Mutations in a minibinder against a Lachnospiraceae protein

The binder covered a surface made of the target's N-terminal segment, a short helix and the face of several strands, where charged side chains surrounded a small hydrophobic patch. The target was a Lachnospiraceae protein annotated as an immunoglobulin, possibly a single domain of it. The 87-residue minibinder met it mainly with its second and third helices.

Target sequence: MRSAVERETIILYNQSEGEASVYSFDPKMIRKLEKLASKYPDEIRLEKEHGDGAYTYTVPKDCVLIREPYSKERREAARQRAIQNCSKPPVRGAKAE

Starting binder: GPPSVNITVTQDKNGRVTANVNVTVDEKDRAAVQKGVDDFEAAVKANKQKPTLDAAADLDDAFYKAGFSEKDRLKLRDAHRRVLALQ

The predicted pose of the binder on its target:
Amino acid sequence: MRSAVERETIILYNQSEGEASVYSFDPKMIRKLEKLASKYPDEIRLEKEHGDGAYTYTVPKDCVLIREPYSKERREAARQRAIQNCSKPPVRGAKAE
Amino acid sequence: GPPSVNITVTQDKNGRVTANVNVTVDEKDRAAVQKGVDDFEAAVKANKQKPTLDAAADLDDAFYKAGFSEKDRLKLRDAHRRVLALQ
């Protein structure tokens, strides 16, 4: 069985070509790419199955984005919502304590 | 004995990158592993990034099927990253 460090994701493109190669073992990435390839078959396609859950897809390089990290305010708001939800009478979380 | 690999990545004075992959592998796996090695070395020599990635991915699978250890399989990943950094 491959270790976690071996289960890489590599996104590769250059300034000369308009498409990127996405090689990955990540099931979330692969599931997303599979859905996108089904919806946009002219732009996103499966190139190869490498075995053991590794796939290479081709995507337009302008689809490769790094989103902004969530701000401290957004993380703090989410944490406060989780705290408020946990203050309700504990049906599951008290484990019948 | 167990399969093993040593990989040397070199760059000459003109910037050309070469990978040399030396394997020890059982006869039953030799054809598939050697094909993967030859393809990877050729892709590196051709200085083509996407074919090199594809060849590295295929060679990694050949190593896995032939029973190479994690330590030896990671040598390929390290060599490929070195090639990308030099190209």

All structures and outcomes here were computed from models of the interface, and none was measured. Each variant was built on the current lead, initially the starting binder, and compared with it.

1. D61Q changed a residue in the binder's second helix that packed against target His50. The variant was predicted to bind more tightly and became the current lead. Gln61 kept that contact, reached Gly51, and hydrogen-bonded to target Arg2 and Asp52. A neutral amide can both donate and accept hydrogen bonds, which probably suited these oppositely charged partners.

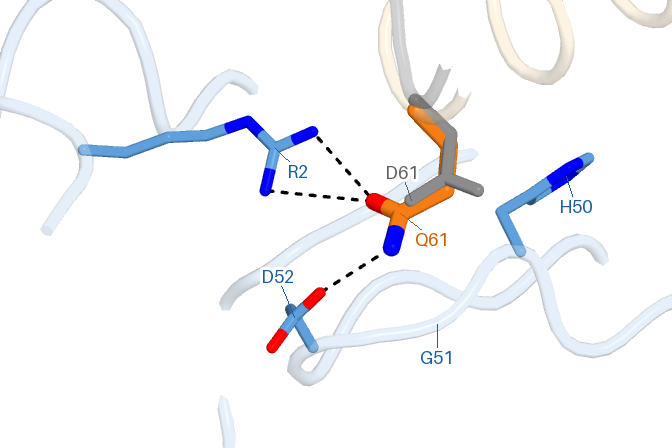
D61Q beside target Arg2, His50, Gly51 and Asp52, with the old side chain in gray, the new one in orange and target residues in blue. In every panel, a dashed line is a polar contact in that particular model; the text follows the consensus of the predictions, so the two can differ.

2. A56K replaced a second-helix alanine that had no lasting target contact. It ranked better and was carried forward. Lys56 formed a salt bridge with target Glu8, while binder Arg77 gave up its own bridge to Glu8 and hydrogen-bonded to the backbone of target Val5. The gain plausibly came from anchoring the second helix to this acid as well.

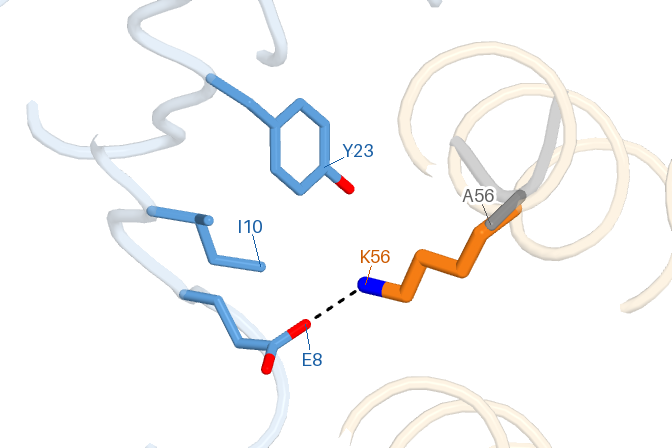
A56K with target Glu8, Ile10 and Tyr23.

3. K56L put leucine in place of the lysine paired with target Glu8. The variant was predicted to bind far more weakly and was dropped. Leu56 only grazed target Tyr23, and binder Gln61 lost its bond to Asp52. Binder Arg77 resumed its bridge to Glu8, but apparently could not make up for the missing lysine.

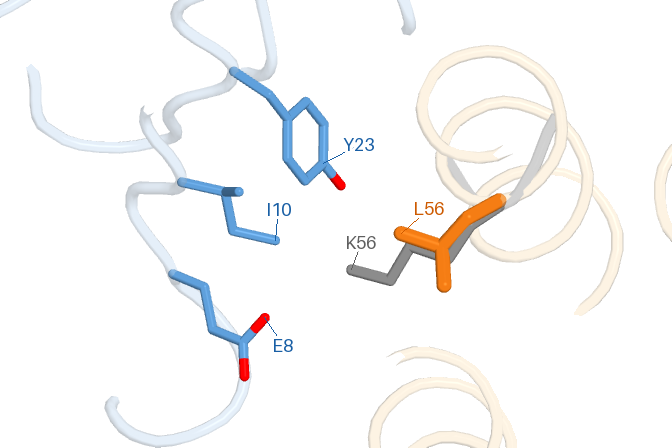
K56L with target Glu8, Ile10 and Tyr23.

4. P51A altered a second-helix proline that made no persistent contact with the target. The mutation was predicted to be tolerated, with about the same rank, and was not adopted here. Ala51 also stayed clear of the target, which likely explains the indifference.

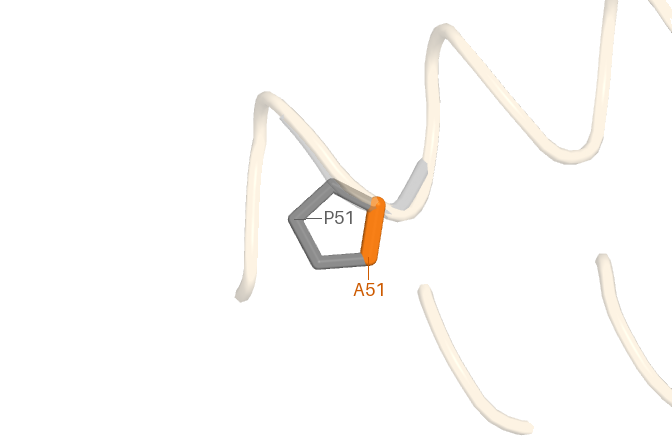
P51A, with no target residue near enough to be drawn.

5. K56V exchanged the lysine bridging to target Glu8 for a short, branched side chain. It underperformed in silico, so Lys56 stayed. Val56 found no stable partner, and binder Gln49 and Arg73 lost their packing on target Leu12 and Glu6, respectively. Losing the charge again seemed costly, although the contacts did not explain why valine fared less badly than leucine.

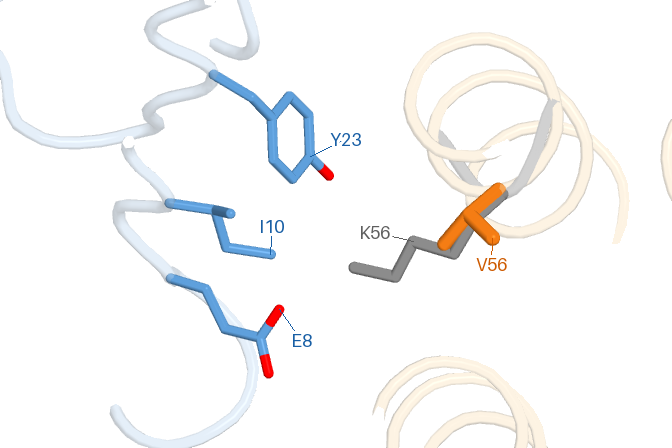
K56V with target Glu8, Ile10 and Tyr23.

6. D60G/Q61D/V83I changed Asp60, which paired with target Arg2 near Glu6; Gln61, which bonded to Arg2 and Asp52; and Val83, a third-helix residue off the interface. The combination ranked far worse and was discarded. Gly60 hardly reached Arg2, Asp61 took over that salt bridge but lacked the bond to Asp52, and Ile83 made no regular contact. Reversing the first gain probably hurt, and glycine can loosen a helix, but the effects could not be separated.

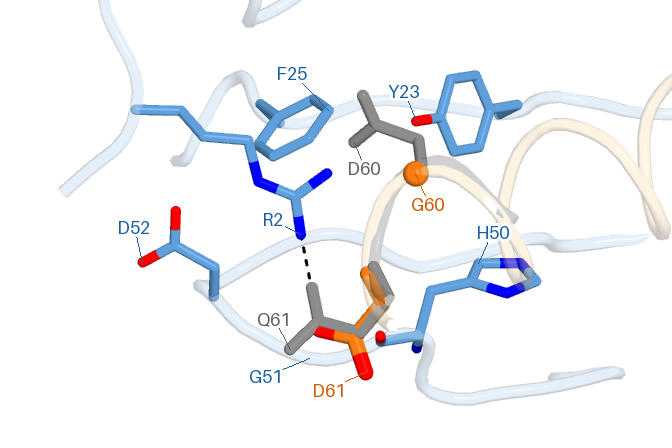
D60G/Q61D with target Arg2, His50, Gly51 and Asp52.

7. P3K/P51A/L84A combined changes at loop residue Pro3 and second-helix Pro51, neither in steady contact with the target, and at third-helix Leu84, which brushed target Leu12. The variant outperformed the current lead in silico and replaced it. None of the new side chains held onto the target, so the contacts did not explain the gain. P51A alone had been neutral, and no single mutation could be credited.

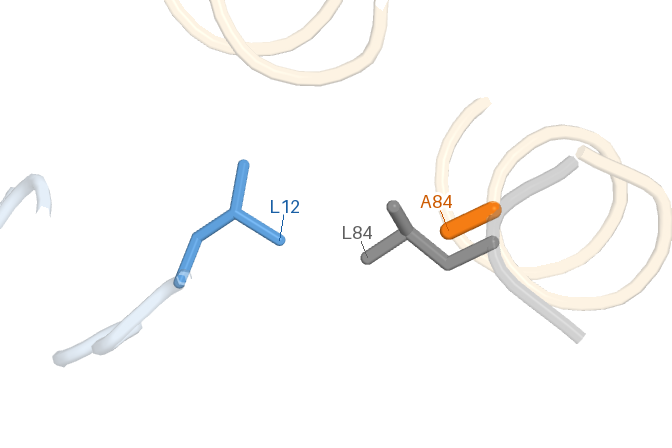
L84A with target Leu12.

8. D54K reversed the charge of a second-helix aspartate that formed a salt bridge with target Lys48. It was predicted to be harmful and was not kept. Lys54 only skimmed Lys48 and His50, probably because an attractive pair had become two positive charges.

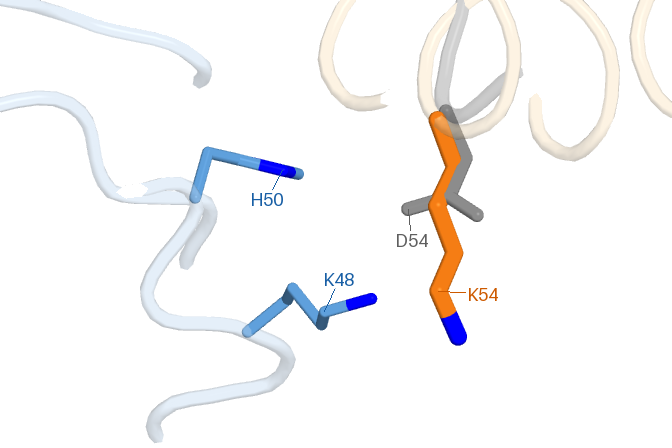
D54K with target Lys48 and His50.

9. K50R changed a second-helix lysine that paired with target Glu17 and hydrogen-bonded to the backbone of Glu19. The mutation was predicted to be harmless but no improvement, and the current lead stood. Arg50 kept the salt bridge and traded the backbone bond for a bond to target Ser21 and packing on Leu12 and Glu19. Either long, positive side chain seemed to serve.

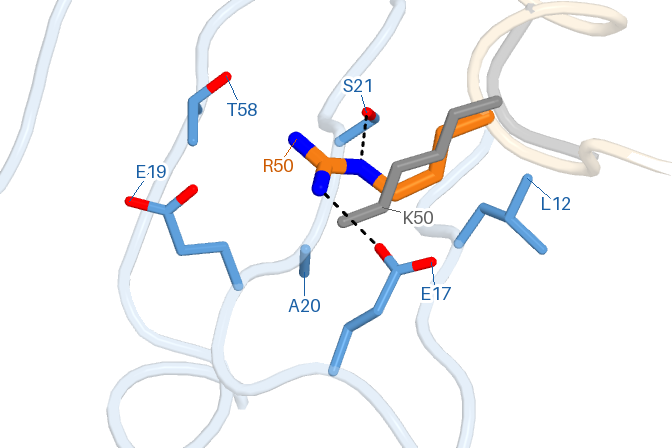
K50R with target Leu12, Glu17, Glu19 and Ser21.

10. D58E lengthened a second-helix acid that bridged to target Lys48 and hydrogen-bonded to His50. It ranked about the same, and Asp58 was retained. Glu58 kept the His50 bond but merely packed on Lys48. Binder Gln61 switched from target Asp52 to the Gly51 backbone, and binder Tyr64 lost its bond to Met1. These rearrangements apparently had little net cost.

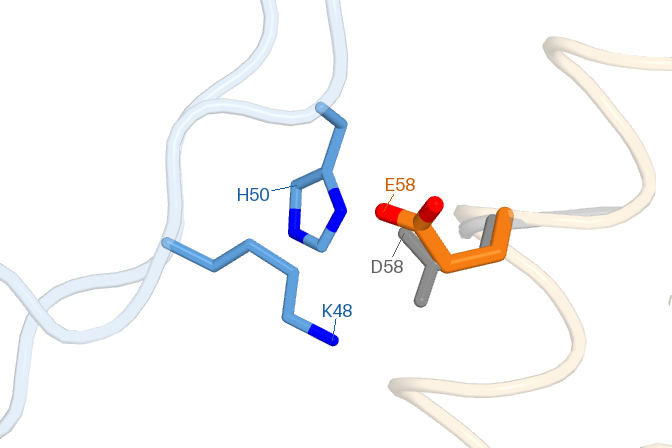
D58E with target Lys48 and His50.

11. E70I/L74F/R77W altered the third helix, where Glu70 hydrogen-bonded to target Ser3, Leu74 packed on Val5 and Glu6, and Arg77 touched Glu8 and bonded to the Val5 backbone. The set was predicted to be severely damaging and was rejected. The binder could not be placed reliably, so no new contacts could be read. Bulky hydrophobic groups may have suited this largely polar edge poorly, but no individual mutation could be blamed.

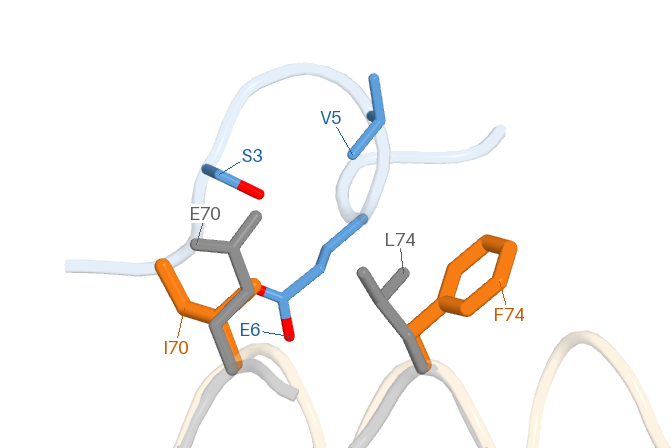
E70I/L74F laid onto the earlier design's pose, with target Ser3, Val5 and Glu6.

12. Q61I replaced the glutamine that bonded to target Arg2 and Asp52 and packed on His50 and Gly51. The variant was predicted to bind more weakly, leaving the current lead unchanged. Ile61 preserved the packing but could not make the side-chain hydrogen bonds, and binder Tyr64 lost hold of target Met1. Together with D61Q, this suggested that a neutral, polar tip mattered here.

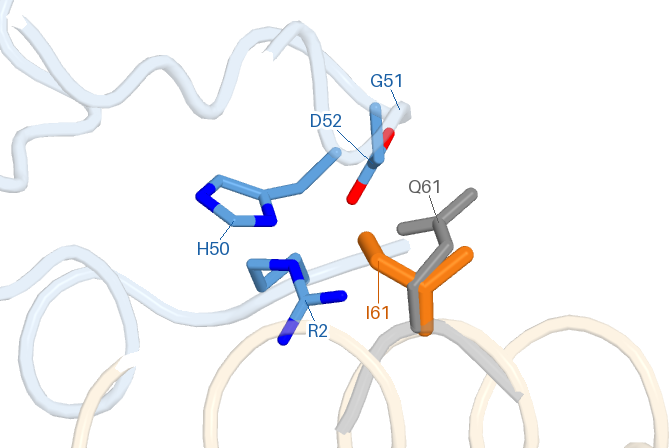
Q61I with target Arg2, His50, Gly51 and Asp52.

13. Y64D changed a second-helix tyrosine that lay against target Met1, Arg2 and Asp52 and hydrogen-bonded to the Met1 backbone. It ranked much worse and was set aside. Asp64 gained a salt bridge to Arg2, but lost Met1 and sat close to the like-charged Asp52. Binder Gln61 and Lys50 also lost their links to Asp52 and Glu17, respectively. The new bridge was probably a poor exchange for the ring's broad packing.

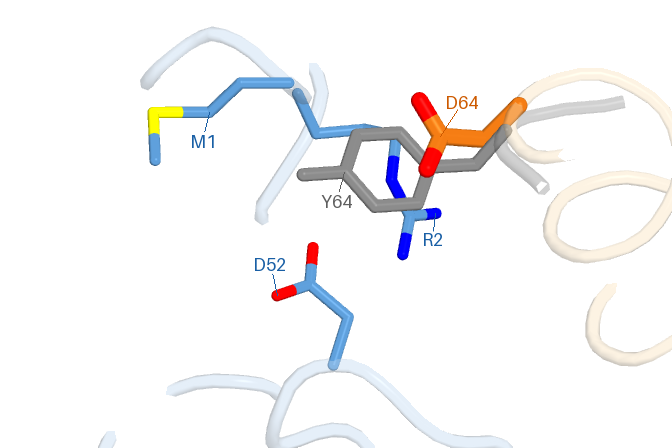
Y64D with target Met1, Arg2 and Asp52.

14. L53E substituted glutamate for the second-helix leucine resting on target Ile10, Leu12 and Tyr23. It underperformed by a wide margin in silico and was abandoned. No trustworthy binding arrangement emerged. The likely cause was a charge placed on the hydrophobic patch, where it would have to shed water with no opposite charge to compensate.

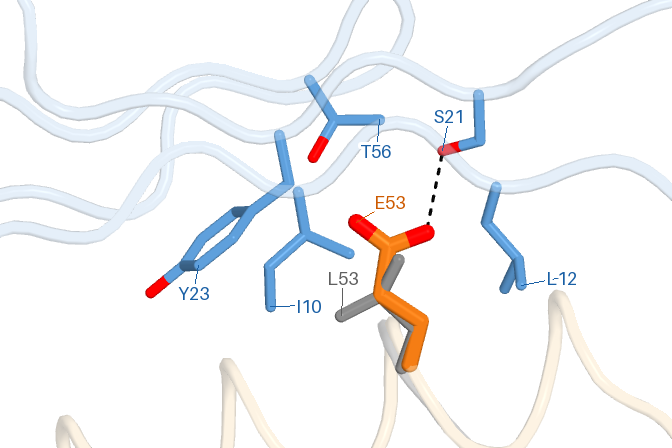
L53E with target Ile10, Leu12 and Tyr23.

15. A57K enlarged a second-helix alanine that packed against target Tyr23 and His50. The variant was predicted to bind much more weakly, so Ala57 remained. Lys57 still touched both and hydrogen-bonded to target Thr56, but binder Gln49 and Lys50 lost their polar links to Asn14, Glu17 and Glu19. The long side chain may have wedged that end of the helix away from the target.

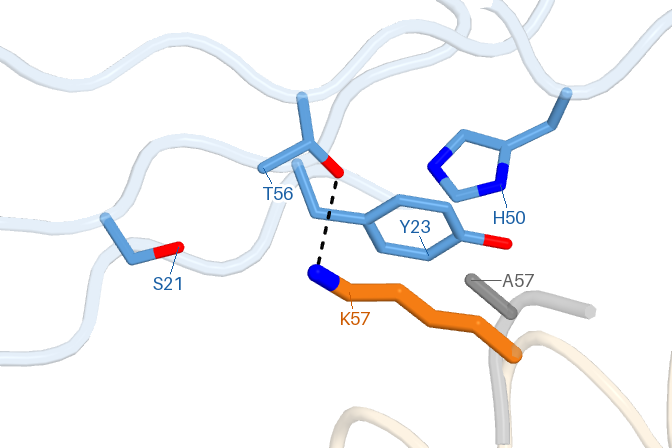
A57K with target Tyr23, His50 and Thr56.

16. K56N/D60Y/R77Q removed the charges of Lys56, paired with target Glu8; Asp60, paired with Arg2; and Arg77, which touched Glu8 and the Val5 backbone. The combination was predicted to be strongly damaging and was not taken forward. Asn56 had no steady partner, Tyr60 packed on Arg2 and bonded to Glu6, and Gln77 only packed on Glu8. The binder shifted, detaching its Lys50 from target Glu17 and Glu19 and its Ala57 from His50. The lost salt bridges probably contributed, though their shares were unresolved.

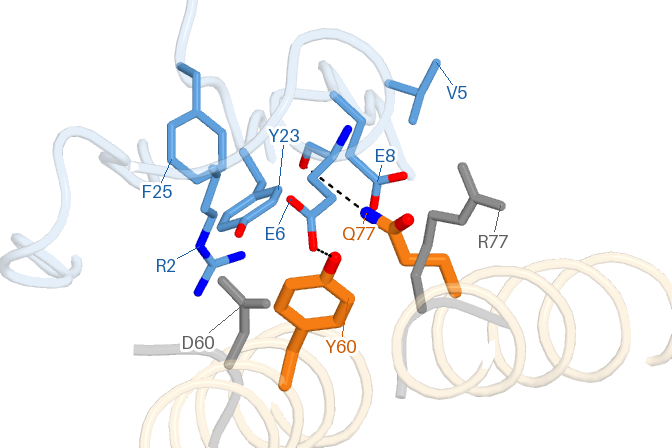
D60Y/R77Q with target Arg2, Val5, Glu6 and Glu8.

The best design overall was variant 7, carrying P3K/P51A/A56K/D61Q/L84A. It ranked far better than the starting binder, and its interface was predicted with confidence.

Final binder: GPKSVNITVTQDKNGRVTANVNVTVDEKDRAAVQKGVDDFEAAVKANKQKATLDAKADLDQAFYKAGFSEKDRLKLRDAHRRVAALQ

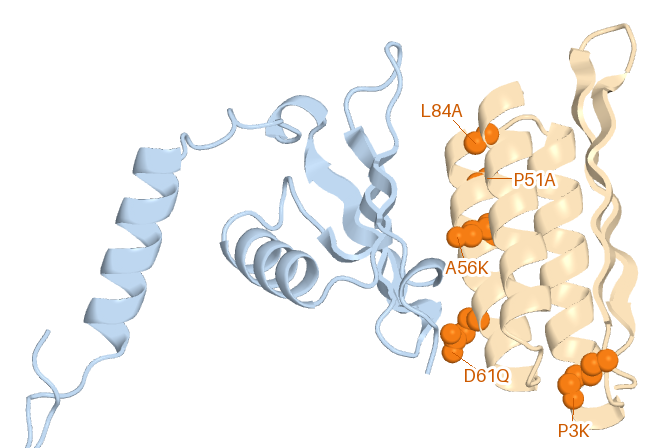
The whole final complex, with the target in pale blue, the binder in pale orange and side chains that differ from the start as orange spheres.

For this target, the predictions favored a second helix with hydrophobic Leu53 on the target's Ile10, Leu12 and Tyr23, and small Ala57 against Tyr23 and His50. Around this core, they favored complementary charges: binder Lys56 for target Glu8, Asp54 for Lys48, and lysine or arginine at 50 for Glu17. Either acid served at binder position 58. Near the target's Arg2 and Asp52, they preferred neutral, polar Gln61 and aromatic Tyr64. Binder Asp60, Glu70, Leu74 and Arg77 also contacted the target's N-terminal region, but were changed only in combinations, so their individual needs remained uncertain.

The predictions disfavored an acid at binder position 53 or 64, lysine at 54 or 57, hydrophobic replacements at 56 or 61, and a cluster of bulky hydrophobic residues on the third helix. A new contact was not enough to improve the ranking when established ones were lost with it.